# Design review: a minibinder against an Agrococcus DUF2384 protein

The target was a DUF2384 domain-containing protein from Agrococcus.

Target sequence: MPQETAGSSQHVDPAPLSSAIGEFWPLAQTAVRLESSETELLKLVASGSVLSVVTADEQLLFPAFQFDERRVLPDLVPVLETLMPASDGWQVTQWLMTPSRQLGGRTPLETSRKGDAKFLRRLSSLAKDQAKTWARTTESR

Starting binder sequence: NNIYAGAEGSQDYLFNIVLITNFYKDFTLEDLEEVLEDKKEHLEEEDDPEFREDLKLAIKVVERLIREKQ

Predicted structure:
Amino acid sequence: MPQETAGSSQHVDPAPLSSAIGEFWPLAQTAVRLESSETELLKLVASGSVLSVVTADEQLLFPAFQFDERRVLPDLVPVLETLMPASDGWQVTQWLMTPSRQLGGRTPLETSRKGDAKFLRRLSSLAKDQAKTWARTTESR
Amino acid sequence: NNIYAGAEGSQDYLFNIVLITNFYKDFTLEDLEEVLEDKKEHLEEEDDPEFREDLKLAIKVVERLIREKQ
């Protein structure tokens, strides 16, 4: 399909995004898989170096898609550190799953997995712009 | 979500100017200066001709917006 004009990407419907995201791991399980402690994992949450979401009953969950072996995808970490201070984990998750023409039709998540320096540079700029947009809309909270 | 549409004909070019302007118009001067620095730096690294033109267009728009806010 031809790319729509700038700013033209369709909003990802939350329902399909939910079904495509895959597993969410609780704190204890995530720490074990990373060969880390819950305390160290919470430090990563605080620095924005790992993606976490908070449920309506205040449970902290970690989308599994961000992990490769025993770590957060290395090329995803800078993106998370850029986006998480400006938003929440659900909004960041949705953004990571939204295809972008600037990324050759891939999502930010797929781009961070591939590790292609050209597209990672484009991803960095997209994340910085997005964070500025989100920070402006959240300042009234 | 993609603020840089492909560079086709003059109609797409003008439409892209409008979309880029709308995206950045409400950024603070400080944020616009950071965006400008990042895009100029990116342009030095980018080798795809079509994407380089998109970056140049965005730089021009951001520079104009900075001038308007000063």

Every structure and effect reported here was computed rather than measured.

## Trial 1: F15Q, E45Y

According to the prediction, the F15Q/E45Y variant bound far worse than the starting design, which remained the baseline. In binder helix 2, E45 had formed a salt bridge with target R121, which tyrosine cannot do, while loop residue F15 had no steady contact. The lost charge may have mattered, but the variant could not be placed reliably on the target.

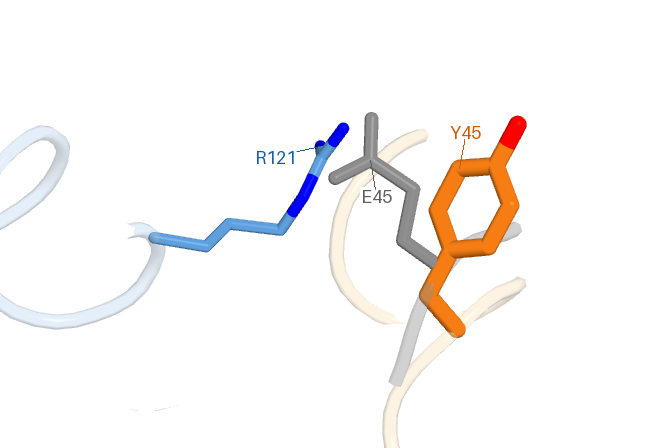
E45Y beside target R121, with the old side chain in gray, the new one in orange and the target in blue. Throughout, dashed lines are the polar contacts of just the one model drawn; some don't hold up in repeat predictions, and the text doesn't count them.

## Trial 2: N1L, Y24N

With N1L and Y24N, predicted binding worsened. In binder helix 1, Y24 had lain against target D129 and hydrogen-bonded to it. The shorter asparagine did neither, and the binder shifted. Position 1 made no lasting contact in either form, so losing the tyrosine was the likelier cause.

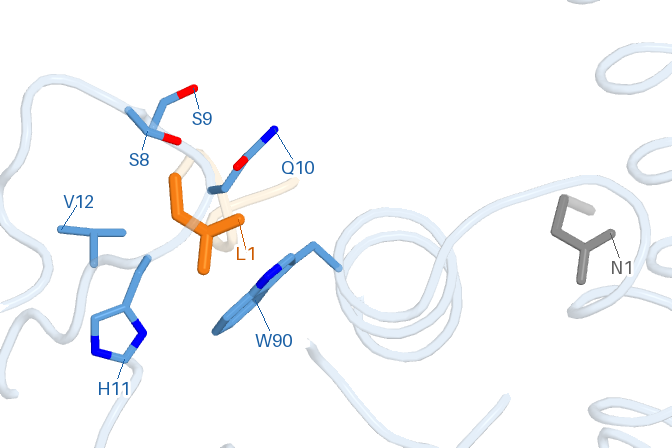
N1L near target S8 to V12 and W90, with the old binder overlaid on the new pose.

## Trial 3: E8R, I17T, L19M, N22P

The modelled complex carrying E8R, I17T, L19M and N22P was about as tight as the baseline, and the mutations were not kept. Neither the loop position nor the three in helix 1 engaged the target before or after. Elsewhere, binder E46 stopped touching target K118, with no evident net cost.

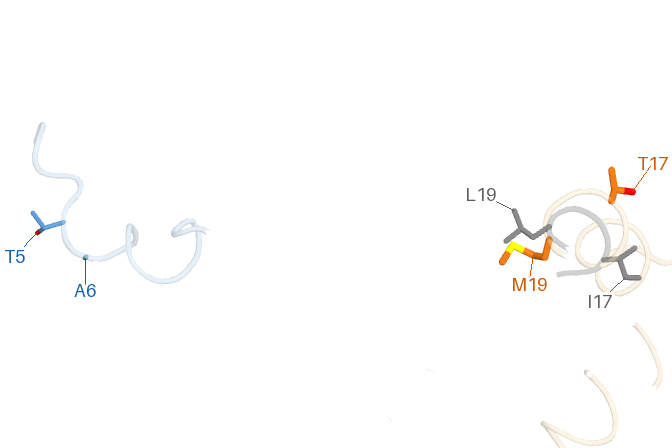
L19M and I17T with target T5 and A6.

## Trial 4: A5F, L19Q, E45S, F51I

The A5F/L19Q/E45S/F51I variant was predicted to bind far worse, with no dependable pose. Binder A5 and L19 had lain outside the interface. Serine removed the charge facing target R121, and isoleucine removed the helix 3 ring that rested on target Q102 and R122. Either loss could have contributed.

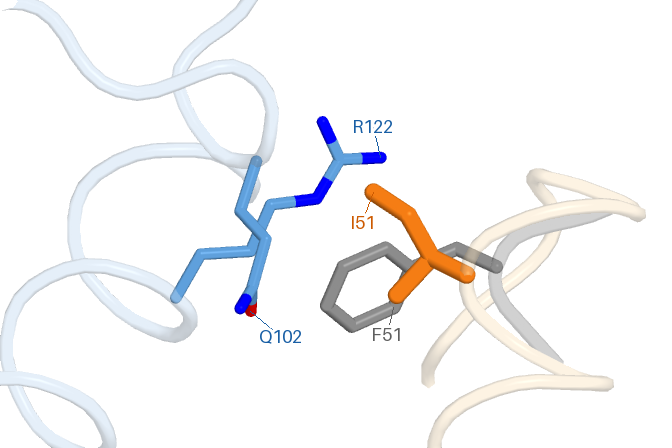
F51I with target Q102 and R122.

## Trial 5: F27Y, E50A

F27Y and E50A together made computed binding much weaker. Binder loop residue F27 had leaned on target K132, whereas E50 in helix 3 had no regular partner. The variant's placement was uncertain, and the old contacts did not explain so large a drop.

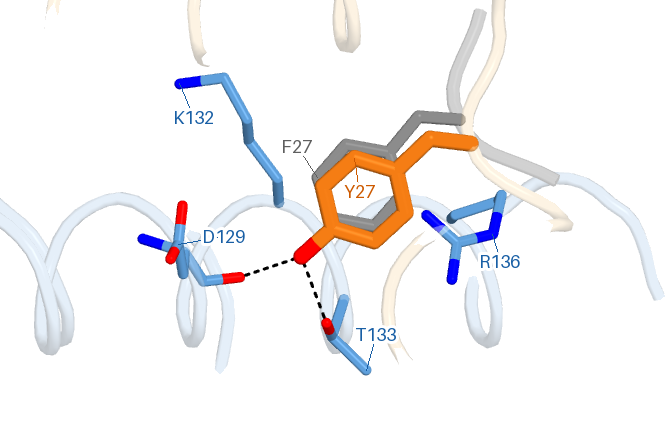
F27Y among target D129, K132, T133 and R136.

## Trial 6: D26E, D48E

The D26E/D48E complex was predicted to be tighter, and this variant became the baseline. The binder's two loop aspartates had only grazed the target. In a shifted pose, E26 gained packing, a salt bridge and a backbone hydrogen bond with target R136. Binder E48 formed salt bridges with target K118 and R122, and packed against K118 as binder E46 ceased to. Glutamate's extra methylene probably helped the charges meet in this pose.

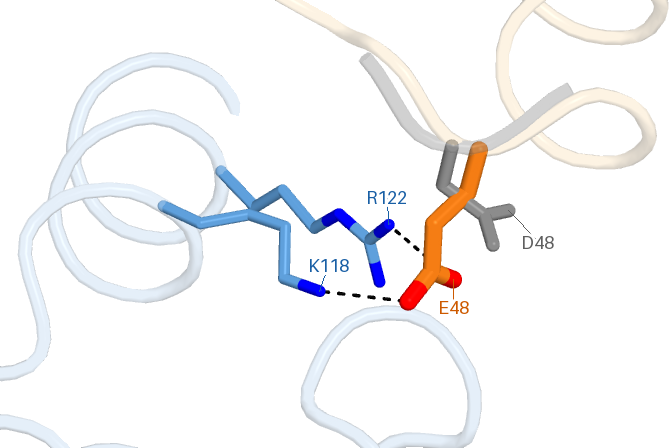
D48E with target K118 and R122.

## Trial 7: F27Q, F51I

The prediction put the F27Q/F51I variant far below the baseline. It lacked the rings that had met target K132 (binder F27) and target Q102 and R122 (binder F51). Flat rings suit the long stems of such side chains, a plausible reason for the loss, though no trustworthy pose emerged.

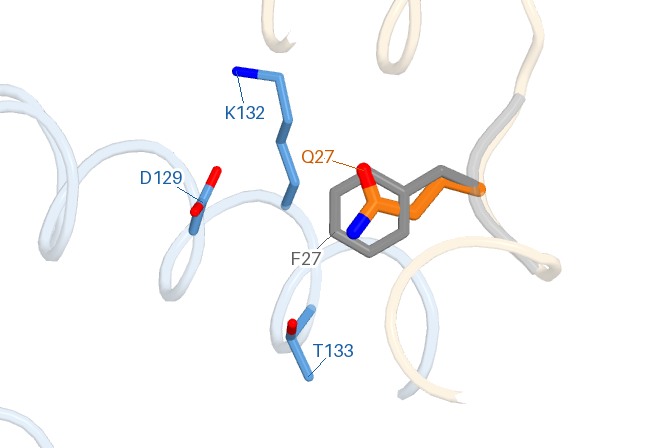
F27Q near target D129, K132 and T133, with the variant overlaid on the earlier pose.

## Trial 8: F23N, E46S

After F23N and E46S, modelled binding fell sharply. Binder F23 in helix 1 had rested on target D129, but asparagine only brushed target T133. In the binder loop, serine gave up E46's salt bridge to target R122. The binder moved, and its E34 and V35 lost their packing against target K132. New polar contacts with target S125 and R101 apparently could not compensate.

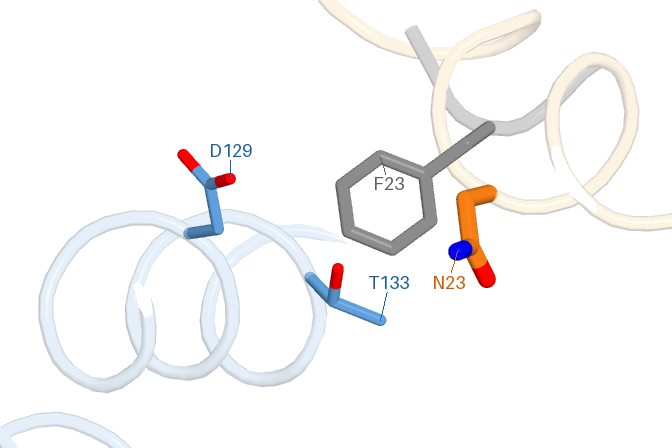
F23N with target D129 and T133.

## Trial 9: K39E, H42D

The K39E/H42D complex was computed to be far weaker than the baseline, and its geometry was unresolved. In binder helix 2, K39 had paired with target D129, and H42 had lain against target R121 and R122. Reversing the charge at 39 probably set two acids against each other, although its effect was not separated from that of H42D.

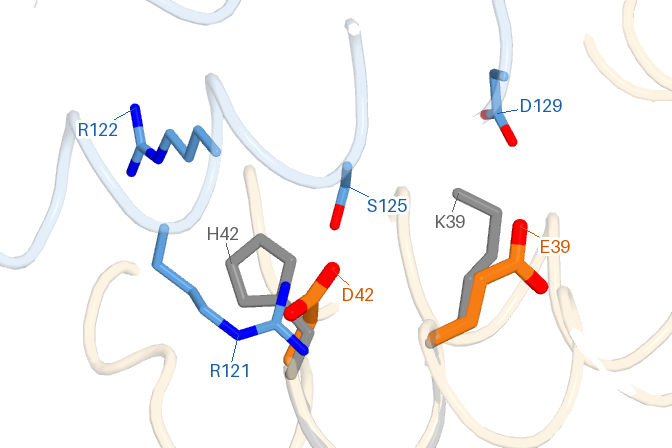
H42D and K39E near target R121, R122, S125 and D129, with the variant overlaid on the earlier pose.

## Trial 10: D31W, F51S

According to the prediction, the D31W/F51S variant bound far worse. A bulky indole replaced a small helix 2 acid beside target K132, and serine removed the ring against target Q102 and R122. Crowding and lost packing were both plausible, but there was no reliable structure to distinguish them.

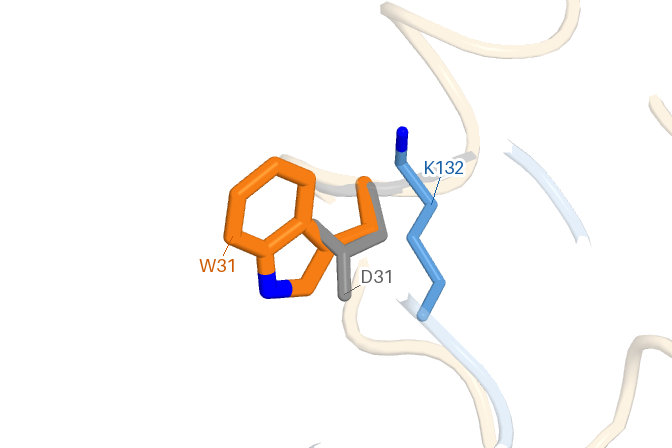
D31W beside target K132, with the variant overlaid on the earlier pose.

## Trial 11: E53Q, E63K

With E53Q and E63K, predicted binding improved, and both joined the baseline. Neither helix 3 position held a target contact before or after. The pose shifted, with binder H42 gaining a hydrogen bond to target S125 and binder E48 losing its packing against target K118. The benefit seemed indirect, and the contacts did not clearly explain it.

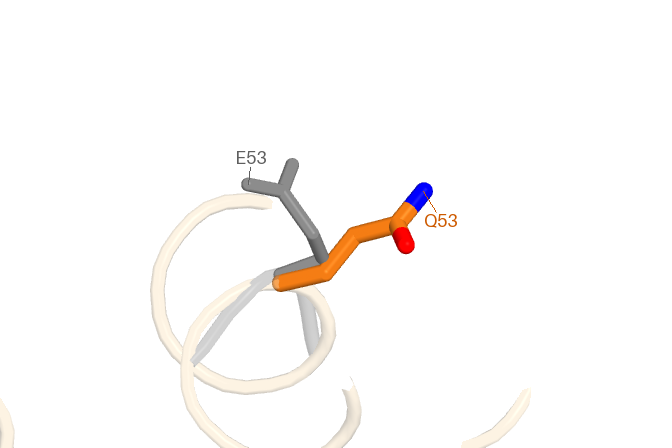
E53Q, with no target residue close enough to draw.

## Trial 12: Y13T, E26W

The modelled Y13T/E26W complex was less tight than the baseline. By now, binder loop residue Y13 lay against target L126 and D129 and hydrogen-bonded to the latter. Threonine lost these contacts, and the binder moved. Tryptophan at 26 touched target R136 but dropped the backbone hydrogen bond to it. Either mutation could have been responsible.

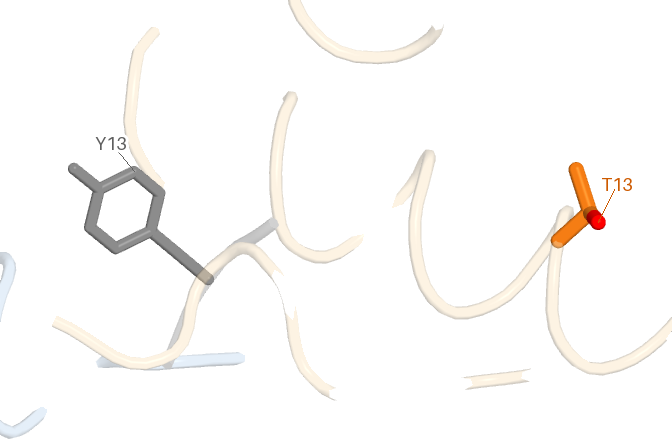
Y13T, with the old binder overlaid on the new pose and no target residue near enough to draw.

## Trial 13: V18P, E26D, H42V, E48D

The V18P/E26D/H42V/E48D variant was predicted to bind better and became the baseline, undoing both mutations from trial 6. Binder D26 let go of target R136, while D48 kept the salt bridge to target R122. Valine at 42 retained only the packing against target R121, and position 18 in helix 1 stayed outside the interface.

In the shifted pose, binder L14 gained a backbone hydrogen bond to target R101. Binder D38 and K39 added contacts with target S125, though D38 lost its bonds to target R121. The gain may have come from this repositioning, and no single mutation could be credited.

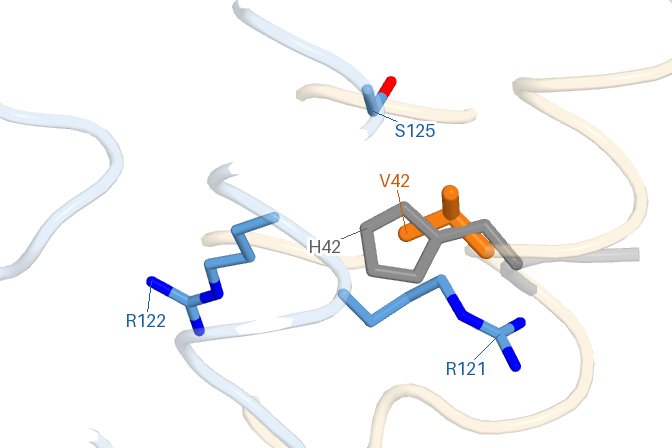
H42V with target R121, R122 and S125.

## Trial 14: F23K, D31E

F23K and D31E together weakened computed binding. Binder E31 preserved the aspartate's packing against target K132 and its salt bridge with target R136. Lysine at 23 traded ring packing on target D129 for a hydrogen bond to target T133, making it the likelier cause.

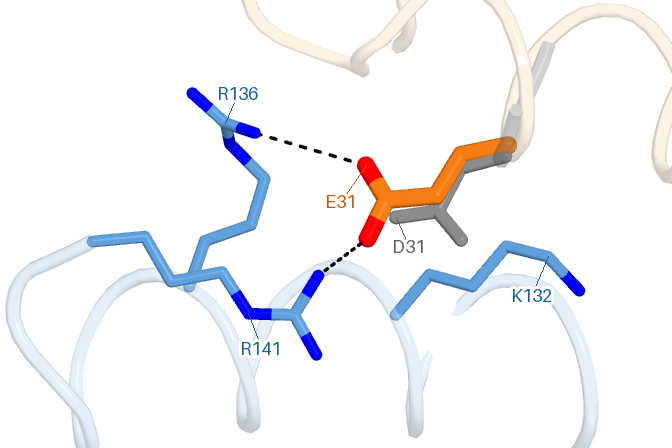
D31E with target K132, R136 and R141.

## Trial 15: D12E, E34L

The D12E/E34L complex was predicted to be about as tight as the baseline, which stayed unchanged. Binder E12 kept the loop's hydrogen bond to the backbone of target R101, and L34 in helix 2 still rested on target K132 without the salt bridge. Binder Q11 lost hydrogen bonds while L14 gained one to target Q102, so opposing effects may have cancelled.

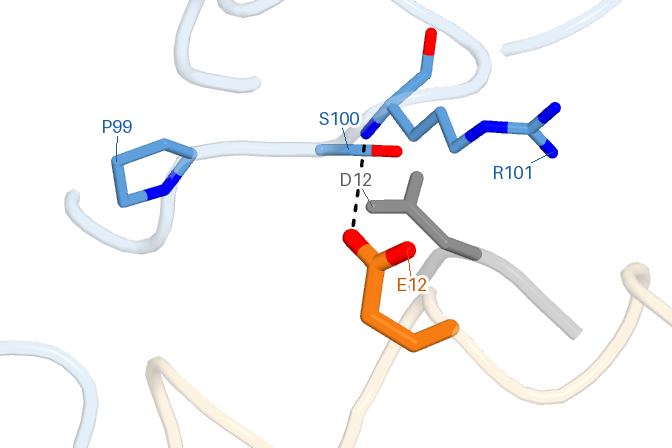
D12E with target P99, S100 and R101.

## Trial 16: Y13F, L14A

In the prediction, the Y13F/L14A variant bound worse. Phenylalanine lacked the hydroxyl suited to target D129, and alanine lacked the bulk that had met target Q102. Both residues disengaged, and binder Q11 lost its contacts with target W95 and T98, suggesting that this loop held on as a unit.

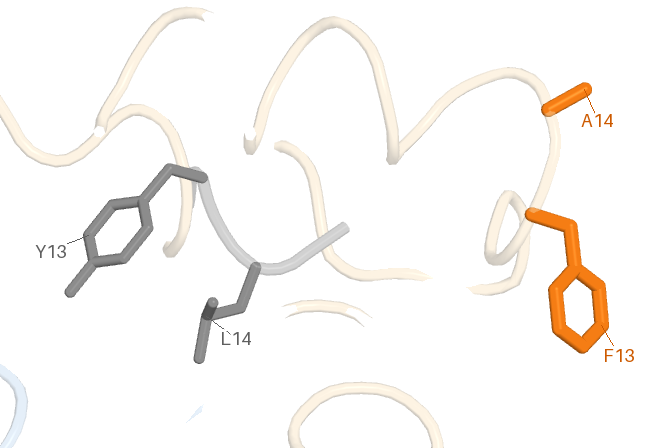
Y13F and L14A, with the old binder overlaid on the new pose and no target residue near enough to draw.

## Trial 17: F23V, F51L

With F23V and F51L, predicted binding dropped steeply. Binder L51 still met target Q102 and R122, but V23 left target D129 and only skimmed target T133. Binder Q11 and L14 also lost backbone hydrogen bonds. The missing ring at 23 was the more visible defect, though leucine may also have been a poorer fit at 51.

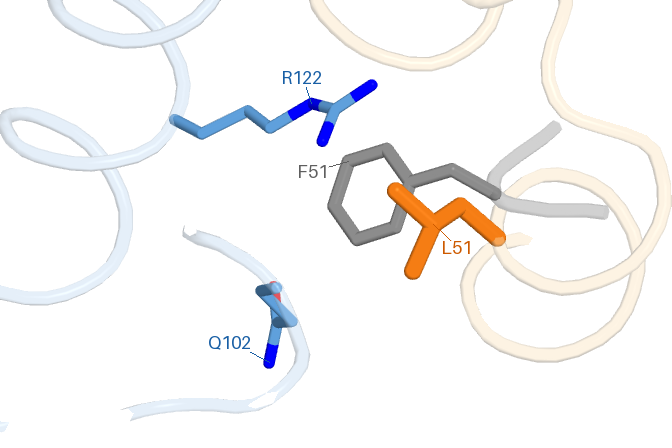
F51L with target Q102 and R122.

## The final design and what the predictions favor

The best design came from trial 13 and differed from the start by V18P, H42V, E53Q and E63K. It was predicted to bind far better than the start, with a confidently modelled interface.

Final binder sequence: NNIYAGAEGSQDYLFNIPLITNFYKDFTLEDLEEVLEDKKEVLEEEDDPEFRQDLKLAIKVVKRLIREKQ

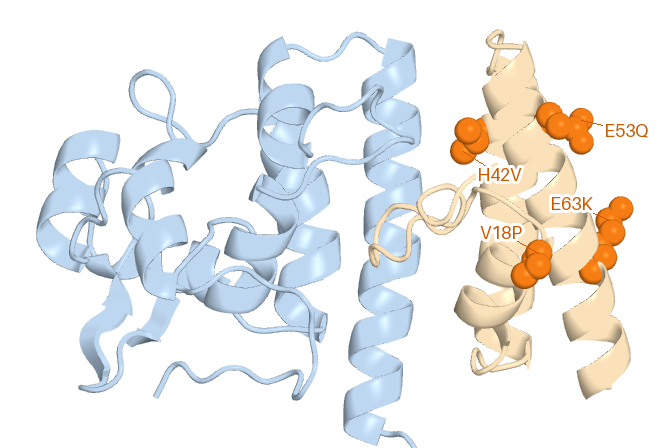
The final complex, with the target in pale blue, the binder in pale orange and side chains that differ from the start as orange spheres.

The predictions favored aromatic binder residues against the target's polar side chains: F23 and Y24 on target D129, F27 on target K132, and F51 on target Q102 and R122. They also favored an engaged binder loop from Q11 to F15, running along target W95, T98 and S100 to Q102, with Y13 reaching target L126 and D129. Every variant that replaced Y13, F23, Y24, F27 or F51 fared worse, although each carried another mutation too.

Complementary charges surrounded these rings. Binder K39 paired with target D129, and binder acids at 45 to 48 met target K118, R121 and R122. Binder D31, D38 and D54 paired with target R136, K128 and R101, respectively. There was latitude for leucine at binder position 34, valine at 42, and either acid at 12, 26 and 48.

On these predictions, a binder should keep its interface rings and tyrosine hydroxyls, and should probably avoid an acid at 39 or neutral residues at 45 and 46. Positions outside the interface also merit testing, since three of the four retained mutations made no steady contact with the target.